The target is the large ribosomal subunit protein uL6 alpha-beta domain-containing protein from an Armatimonadota bacterium.

Target sequence, possibly a single domain of the protein: MVEGVSKGFNKELEIVGIGYRAQKVGEKVVLQVGYSHKVEIVPISGVSVNVTEPQRISVQGIDKQLVGDVAAKIRAVRPPDRYKGKGIRYAGERVRLKPGKSGKVGAKR

Starting binder sequence: SEAEERWWRTQVAYMRELIEKREDLAEVREGLRVLKQLAEDNPEIMRAYQRLKEMLEEAEAEAANQ

In silico complex, binder last:
Amino acid sequence: MVEGVSKGFNKELEIVGIGYRAQKVGEKVVLQVGYSHKVEIVPISGVSVNVTEPQRISVQGIDKQLVGDVAAKIRAVRPPDRYKGKGIRYAGERVRLKPGKSGKVGAKR
Amino acid sequence: SEAEERWWRTQVAYMRELIEKREDLAEVREGLRVLKQLAEDNPEIMRAYQRLKEMLEEAEAEAANQ
């Protein structure tokens, strides 16, 4: 009986932000999400991490918990911020945006 | 690929809009850094990058005079 194996589990992530993207390089997925360095995601046995579009990551595997753990790790690299929603989110995740602070002068910190 | 082309063209259009509005220029500069990396192997992207960089520099110069 291999229903779980033949169907597998899939968790999709979206990247939001100017110039933010993911790209598949060999077997790694490289994230450019606003840090001064690129972040590399190395796939582990049983979980496939692919880039379907530059701002869309697919995590697939036969073990639901492992797929979820890997997806959560990727999201945790840059979780969405509350003002502009920049970052990595689950596909379909609702990110509540607050009105931004528009004044750059005098209201820092 | 078509998805990659759509992505970078959307990025260019959005950065241009922000520059024209004089909004989020620091974020645009970060986005241009990524676009520059892509431009090294793609002349069409290089032309778009250079145009946006020029526009951004003008907008930044204007903001500095305010």

All structures and effects on binding described here are computed predictions, not measurements.

## Round 1: Y14L

The mutation Y14L replaces a tyrosine in the binder's first helix that rests against target Ile18. The variant outperforms the starting design in silico and becomes the parent. Leu14 keeps the contact, binder Gln11 now also meets Ile18, and binder Glu4 forms a salt bridge with target Arg21. A wholly nonpolar side chain may suit Ile18 better than one bearing a hydroxyl.

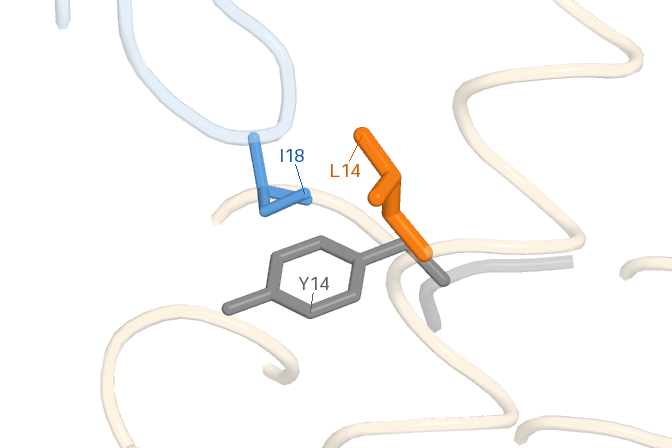
Y14L beside target Ile18, with the old side chain gray, the new one orange and target residues blue. Throughout, dashed lines are the polar contacts of just the one model drawn; a bond that most other predictions lack is treated as absent in the text.

## Round 2: L14P

L14P puts proline in place of the new leucine beside target Ile18. This design underperforms the parent in silico and is dropped. Pro14 still reaches Ile18, but binder Gln11 no longer does. Proline lacks a backbone amide hydrogen and probably distorts the helix.

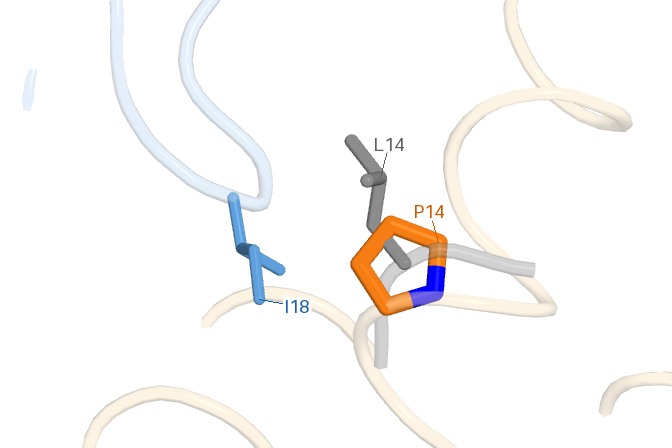
L14P with target Ile18.

## Round 3: E4Q and M15V

In the first helix, E4Q removes the charge paired with target Arg21, and M15V shortens a side chain touching target Ile18. The variant matches the parent in silico, so the parent stays.

The binder settles differently. Gln4 hydrogen-bonds to target Arg21 and the Ala22 backbone and touches Gln23 and Pro54, while Val15 retains Ile18. Binder Val34 and Leu35 gain target Tyr20 and Gly19, respectively, but Gln11 and Leu14 leave Ile18, and Gln37 loses its hydrogen bond to target Gln32. Gains and losses apparently cancel.

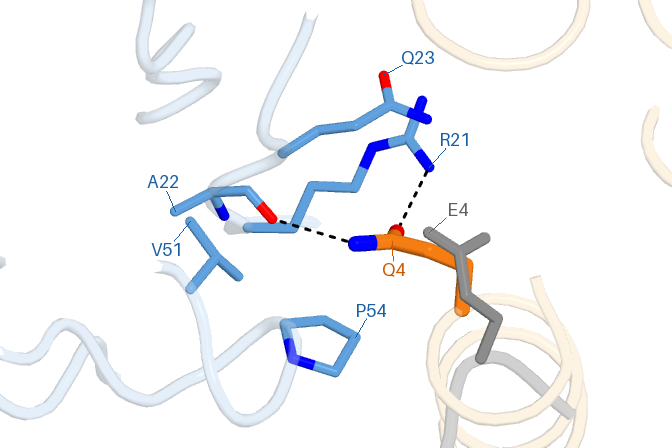
E4Q with target Arg21, Ala22, Gln23 and Pro54.

## Round 4: Q11F and G31I

Q11F replaces a glutamine that touches target Ile18 and hydrogen-bonds to the Gly19 backbone. G31I enlarges a second-helix glycine that only grazes those two residues. In silico, the pair underperforms by a wide margin and is discarded. No reliable binding arrangement emerges. Phenylalanine cannot make the hydrogen bond, and isoleucine may crowd the target loop, but their effects cannot be separated.

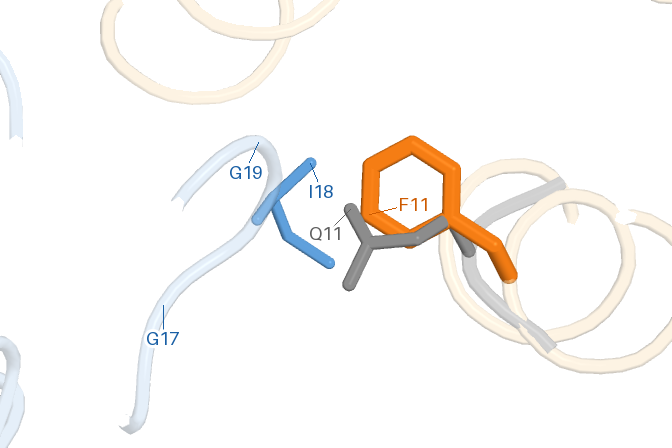
Q11F with target Gly17, Ile18 and Gly19, the variant laid onto the earlier design's pose.

## Round 5: E30R

E30R reverses the charge of a second-helix glutamate in marginal contact with target Lys86. The result outperforms the parent in silico and replaces it. Arg30 lies near the similarly positive Lys86, so local electrostatics do not explain the gain. A small resettling may contribute, since binder Ala3 and Glu4 now meet target Glu53 and Pro54, respectively.

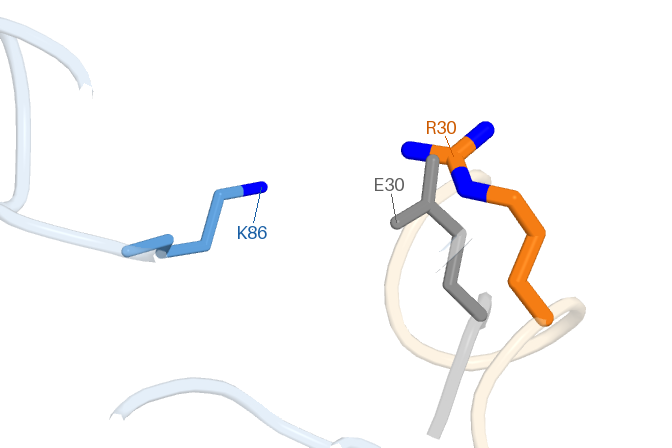
E30R with target Lys86.

## Round 6: E27D and Q37E

In the second helix, E27D shortens a glutamate that touches target Ile18 and forms a salt bridge with Lys86. Q37E adds charge to a glutamine hydrogen-bonded to target Gln32. The double mutant outperforms the parent in silico, and both mutations are carried forward.

Asp27 leaves Ile18 but pairs with both Lys84 and Lys86. Glu37 keeps its hydrogen bond and adds a salt bridge to target Lys38, while binder Val34 gains contact with Gln32. Closer charge matching is a plausible cause, though neither mutation can be credited alone.

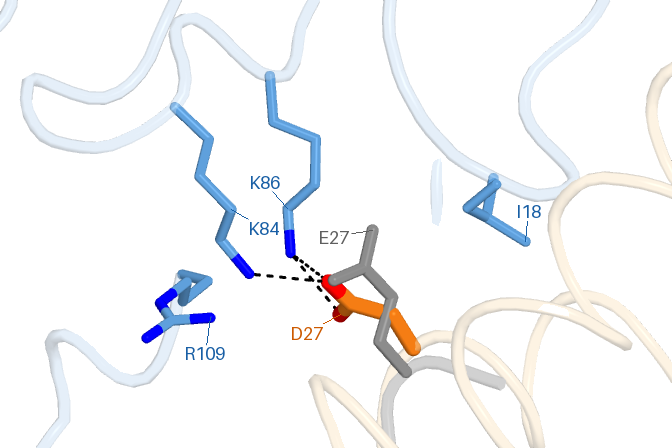
E27D with target Ile18, Lys84 and Lys86.

## Round 7: V34N

V34N substitutes a polar residue for the second-helix valine lying against target Gly19 and Gln32. It underperforms severely in silico and is not kept. The binder can no longer be placed with confidence. Valine probably provides a close nonpolar fit, whereas asparagine's amide would be partly buried without suitable partners.

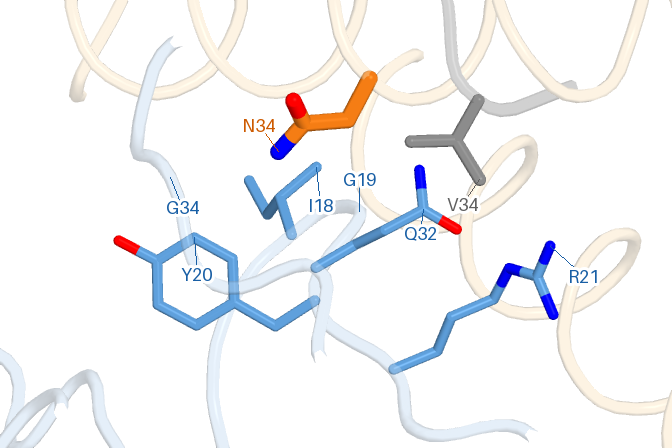
V34N with target Gly19, Tyr20, Arg21 and Gln32.

## Round 8: R33A

R33A trims a second-helix arginine that has no consistent partner on the target. Performance in silico is essentially unchanged, and the parent is retained. Ala33 also stays clear of the target, suggesting that the arginine contributes little to the interface.

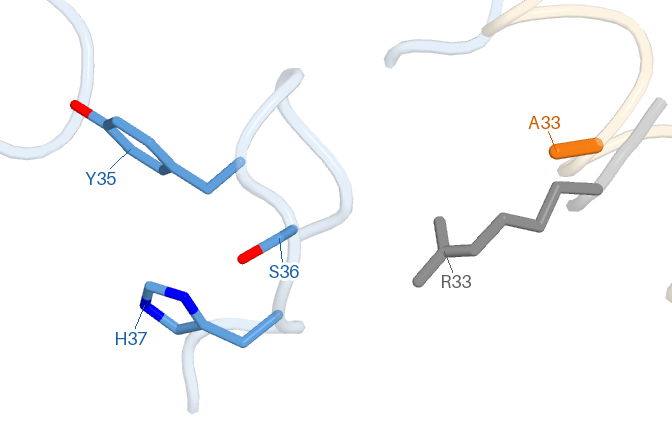
R33A with target Tyr35, Ser36 and His37.

## Round 9: E17R and L38M

E17R reverses a first-helix charge that does not engage the target, while L38M replaces a second-helix leucine brushing target Arg21. The variant ties with the parent in silico and is set aside. Arg17 finds no partner, while Met38 and binder Val34 now lie against target Arg21. This extra contact seems to add little.

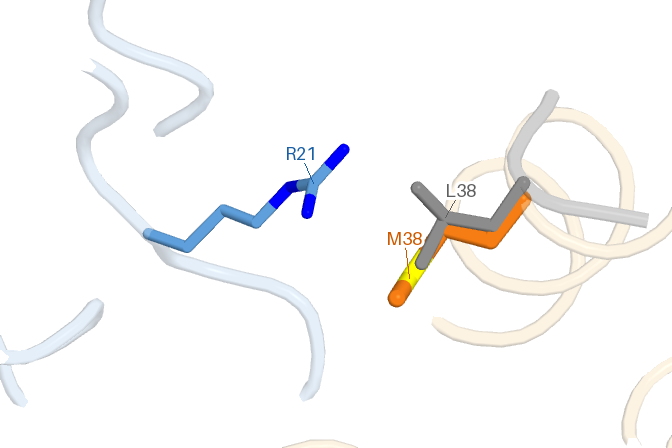
L38M with target Arg21.

## Round 10: L14F and R30G

L14F returns an aromatic ring to the position beside target Ile18, and R30G removes the side chain near target Lys86. Together they perform on a par with the parent in silico, and neither is adopted. Phe14 maintains the Ile18 contact, while Gly30 has none. Unless the effects offset each other, position 14 accepts a nonpolar ring and Arg30 is dispensable.

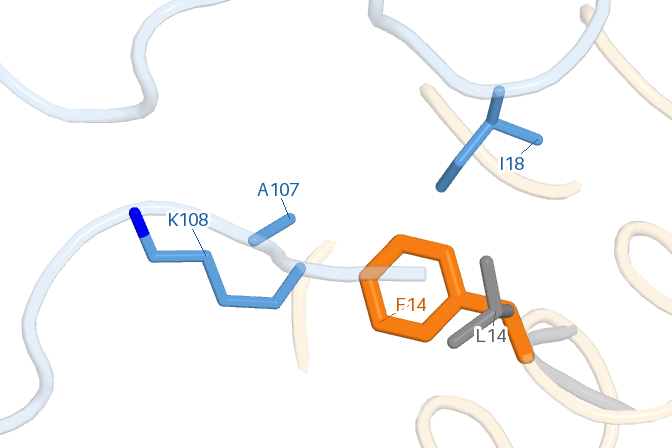
L14F with target Ile18, Ala107 and Lys108, the old binder laid onto the new pose.

## Round 11: Q11R and L18F

Q11R replaces the glutamine that touches target Ile18 and bonds to the Gly19 backbone, and L18F enlarges another first-helix neighbor of Ile18. The variant greatly underperforms in silico and is abandoned. Its position on the target is uncertain. Either bulkier residue could disrupt the fit. As in round 4, Gln11 is implicated, but the second mutation prevents a firm attribution.

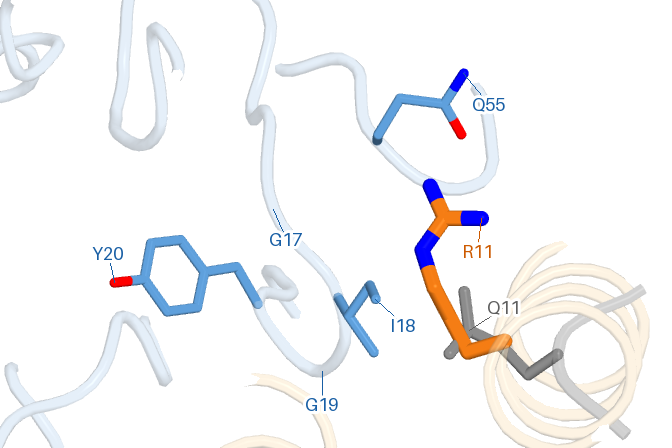
Q11R with target Gly17, Ile18, Gly19 and Tyr20.

## Round 12: D24R and R33Y

D24R reverses the charge of a binder loop aspartate paired with target Lys84, and R33Y alters the unengaged Arg33. The combination underperforms in silico, leaving the parent in place. Arg24 loses the salt bridge and brings positive charge toward Lys84 and Lys86, while Tyr33 makes no lasting contact. The charge reversal is the likelier cause, although it is not tested alone.

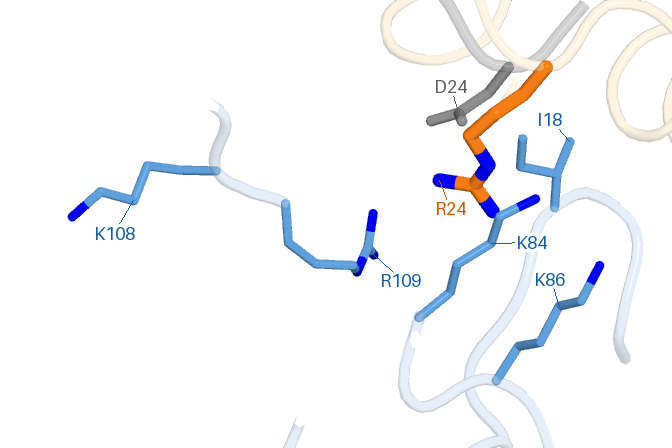
D24R with target Lys84, Lys86, Lys108 and Arg109.

## Round 13: E23Y

E23Y changes the adjacent loop glutamate, which has no regular contact with the target. In silico, the variant is level with the parent, which is kept. Tyr23 only skims Gly106 near the target's C-terminus, probably too lightly to matter.

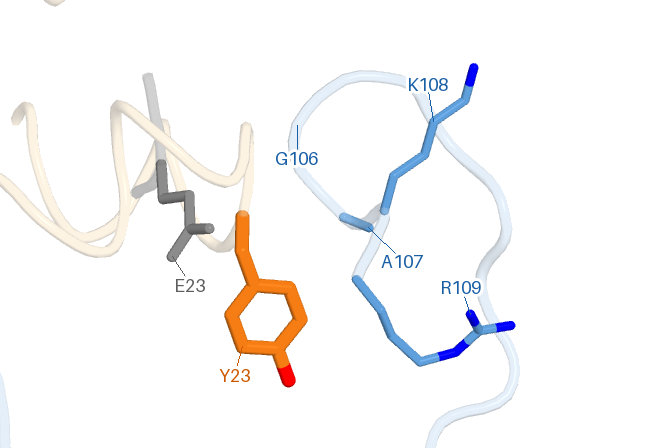
E23Y with target Gly106, Ala107, Lys108 and Arg109.

## Round 14: E4D

E4D shortens the first-helix glutamate that now rests on target Pro54. The mutation is neutral in silico and is not carried forward. Asp4 hardly reaches Pro54, which suggests that this peripheral contact is of minor importance.

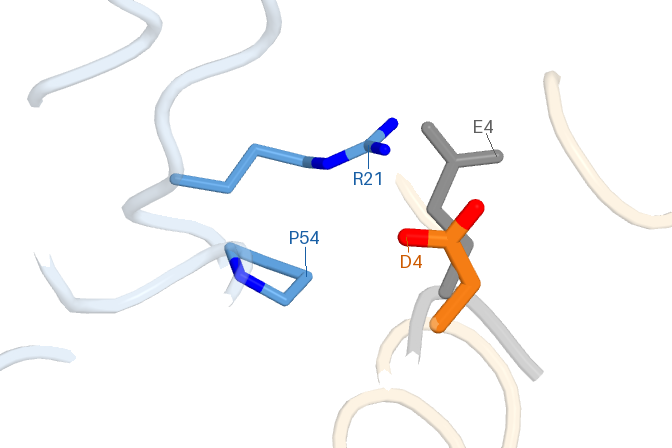
E4D with target Arg21 and Pro54.

## Round 15: L14M and E44R

L14M places a more flexible side chain beside target Ile18, while E44R reverses a third-helix charge outside the interface. The design performs much like the parent in silico, so the parent stands. Met14 preserves the Ile18 contact, and Arg44 makes none. Position 14 again appears to accept different nonpolar shapes.

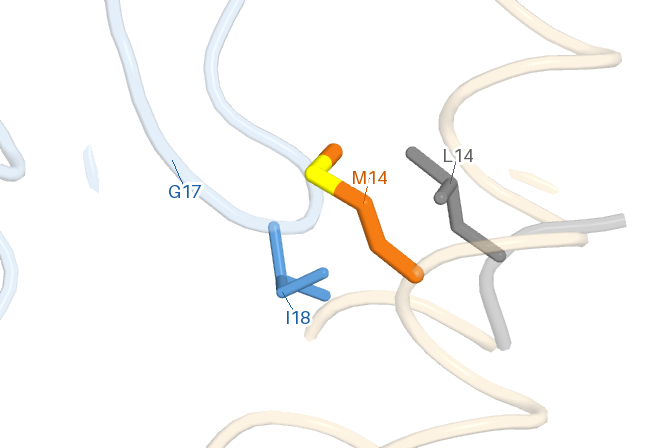
L14M with target Gly17 and Ile18.

## Round 16: W7F and R33A

W7F shrinks the first-helix tryptophan spanning target Gly19, Arg21 and Pro54, while R33A again trims the unpartnered arginine. This variant underperforms in silico and is dropped. Phe7 touches Arg21, Pro54 and Gln55 but misses Gly19, and binder Val34 loses target Gln32. Ala33 remains uninvolved. Because R33A alone is neutral, W7F is probably responsible, its smaller ring covering the site less fully.

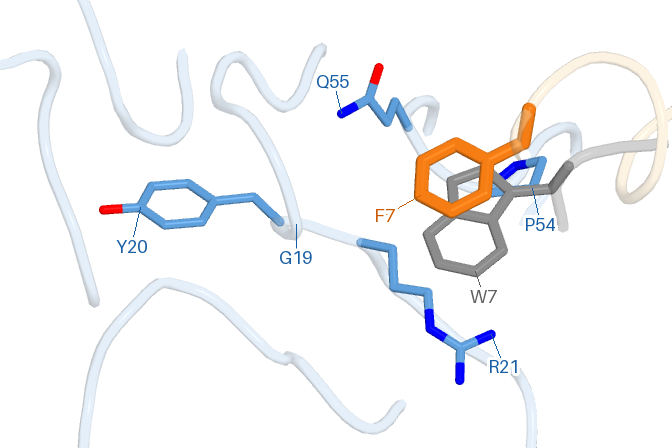
W7F with target Gly19, Arg21, Pro54 and Gln55.

## Round 17: M15Y

M15Y introduces a rigid ring in place of the methionine against target Ile18. The outcome is a design that underperforms heavily in silico, and the parent remains.

Tyr15 touches Ile18 and hydrogen-bonds to the Gly19 backbone, and binder Asp27 also reaches Ile18. However, binder Gln11 and Leu14 lose Ile18, and Val34 loses Gly19. The ring may wedge its neighbors off the target loop. Since the first two losses also occur without penalty in round 3, the separation of Val34 may be more telling.

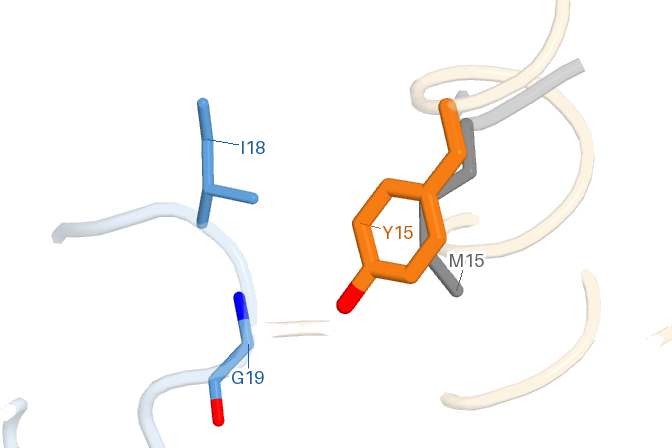
M15Y with target Ile18 and Gly19.

## Round 18: T10R and K21R

T10R and K21R place arginines at two first-helix positions that lack persistent target contacts. The pair outperforms the parent in silico, and both mutations are kept. Neither arginine engages the target, and binder Val34 loses its contact with target Gln32. The contacts do not explain the improvement.

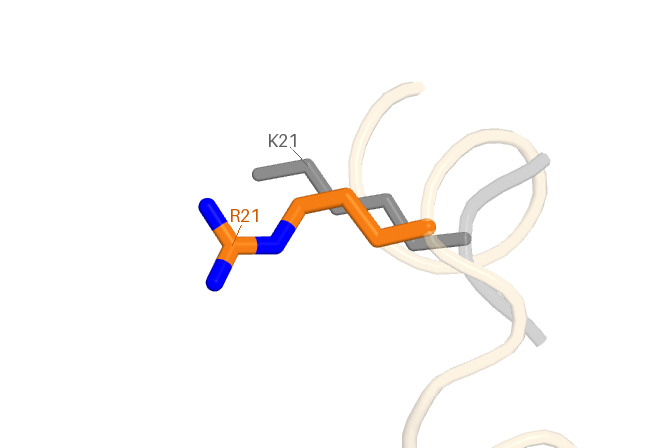
K21R, with no target residue close enough to be drawn.

## The resulting design

The round 18 variant is the best overall, carrying T10R, Y14L, K21R, E27D, E30R and Q37E. It far outperforms the starting design in silico, and its interface is predicted with confidence.

Final binder sequence: SEAEERWWRRQVALMRELIERREDLADVRRGLRVLKELAEDNPEIMRAYQRLKEMLEEAEAEAANQ

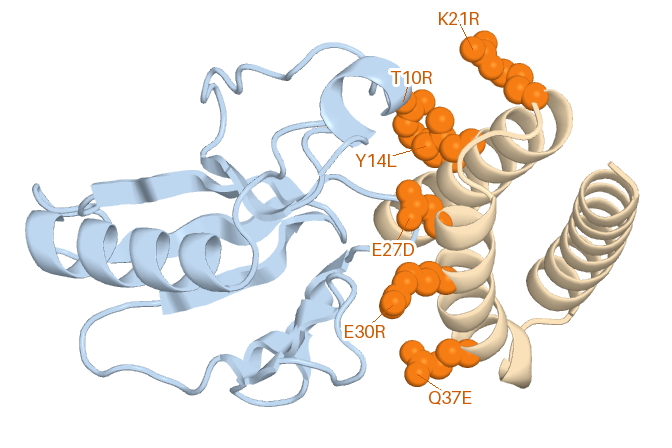
The whole final complex, with the target pale blue, the binder pale orange and the side chains that differ from the start as orange spheres.

The predictions favor a close fit around the target loop containing Ile18 and Gly19. Binder Leu14, Met15 and Leu18 supply nonpolar contacts to Ile18, with phenylalanine or methionine tolerated at position 14 in the combinations tried. Gln11 hydrogen-bonds to the Gly19 backbone, and the compact, nonpolar Val34 lies against the same glycine. A large aromatic residue is preferred at position 7, where tryptophan spans target Gly19, Arg21, Pro54 and Gln55.

Around this center, the models favor acidic side chains facing the target's lysines: Asp24 and Asp27 for Lys84 and Lys86, and Glu37 for Lys38 and the polar Gln32. Binder positions 4, 23 and 33 appear permissive, and the retained arginines have no clear interface role.

The predictions disfavor proline at binder position 14, tyrosine at 15 and asparagine at 34, and probably a smaller ring at 7 or a positive charge at 24. They also argue against enlarging position 11 together with 18 or 31, where added bulk seems incompatible with the close approach to the target loop.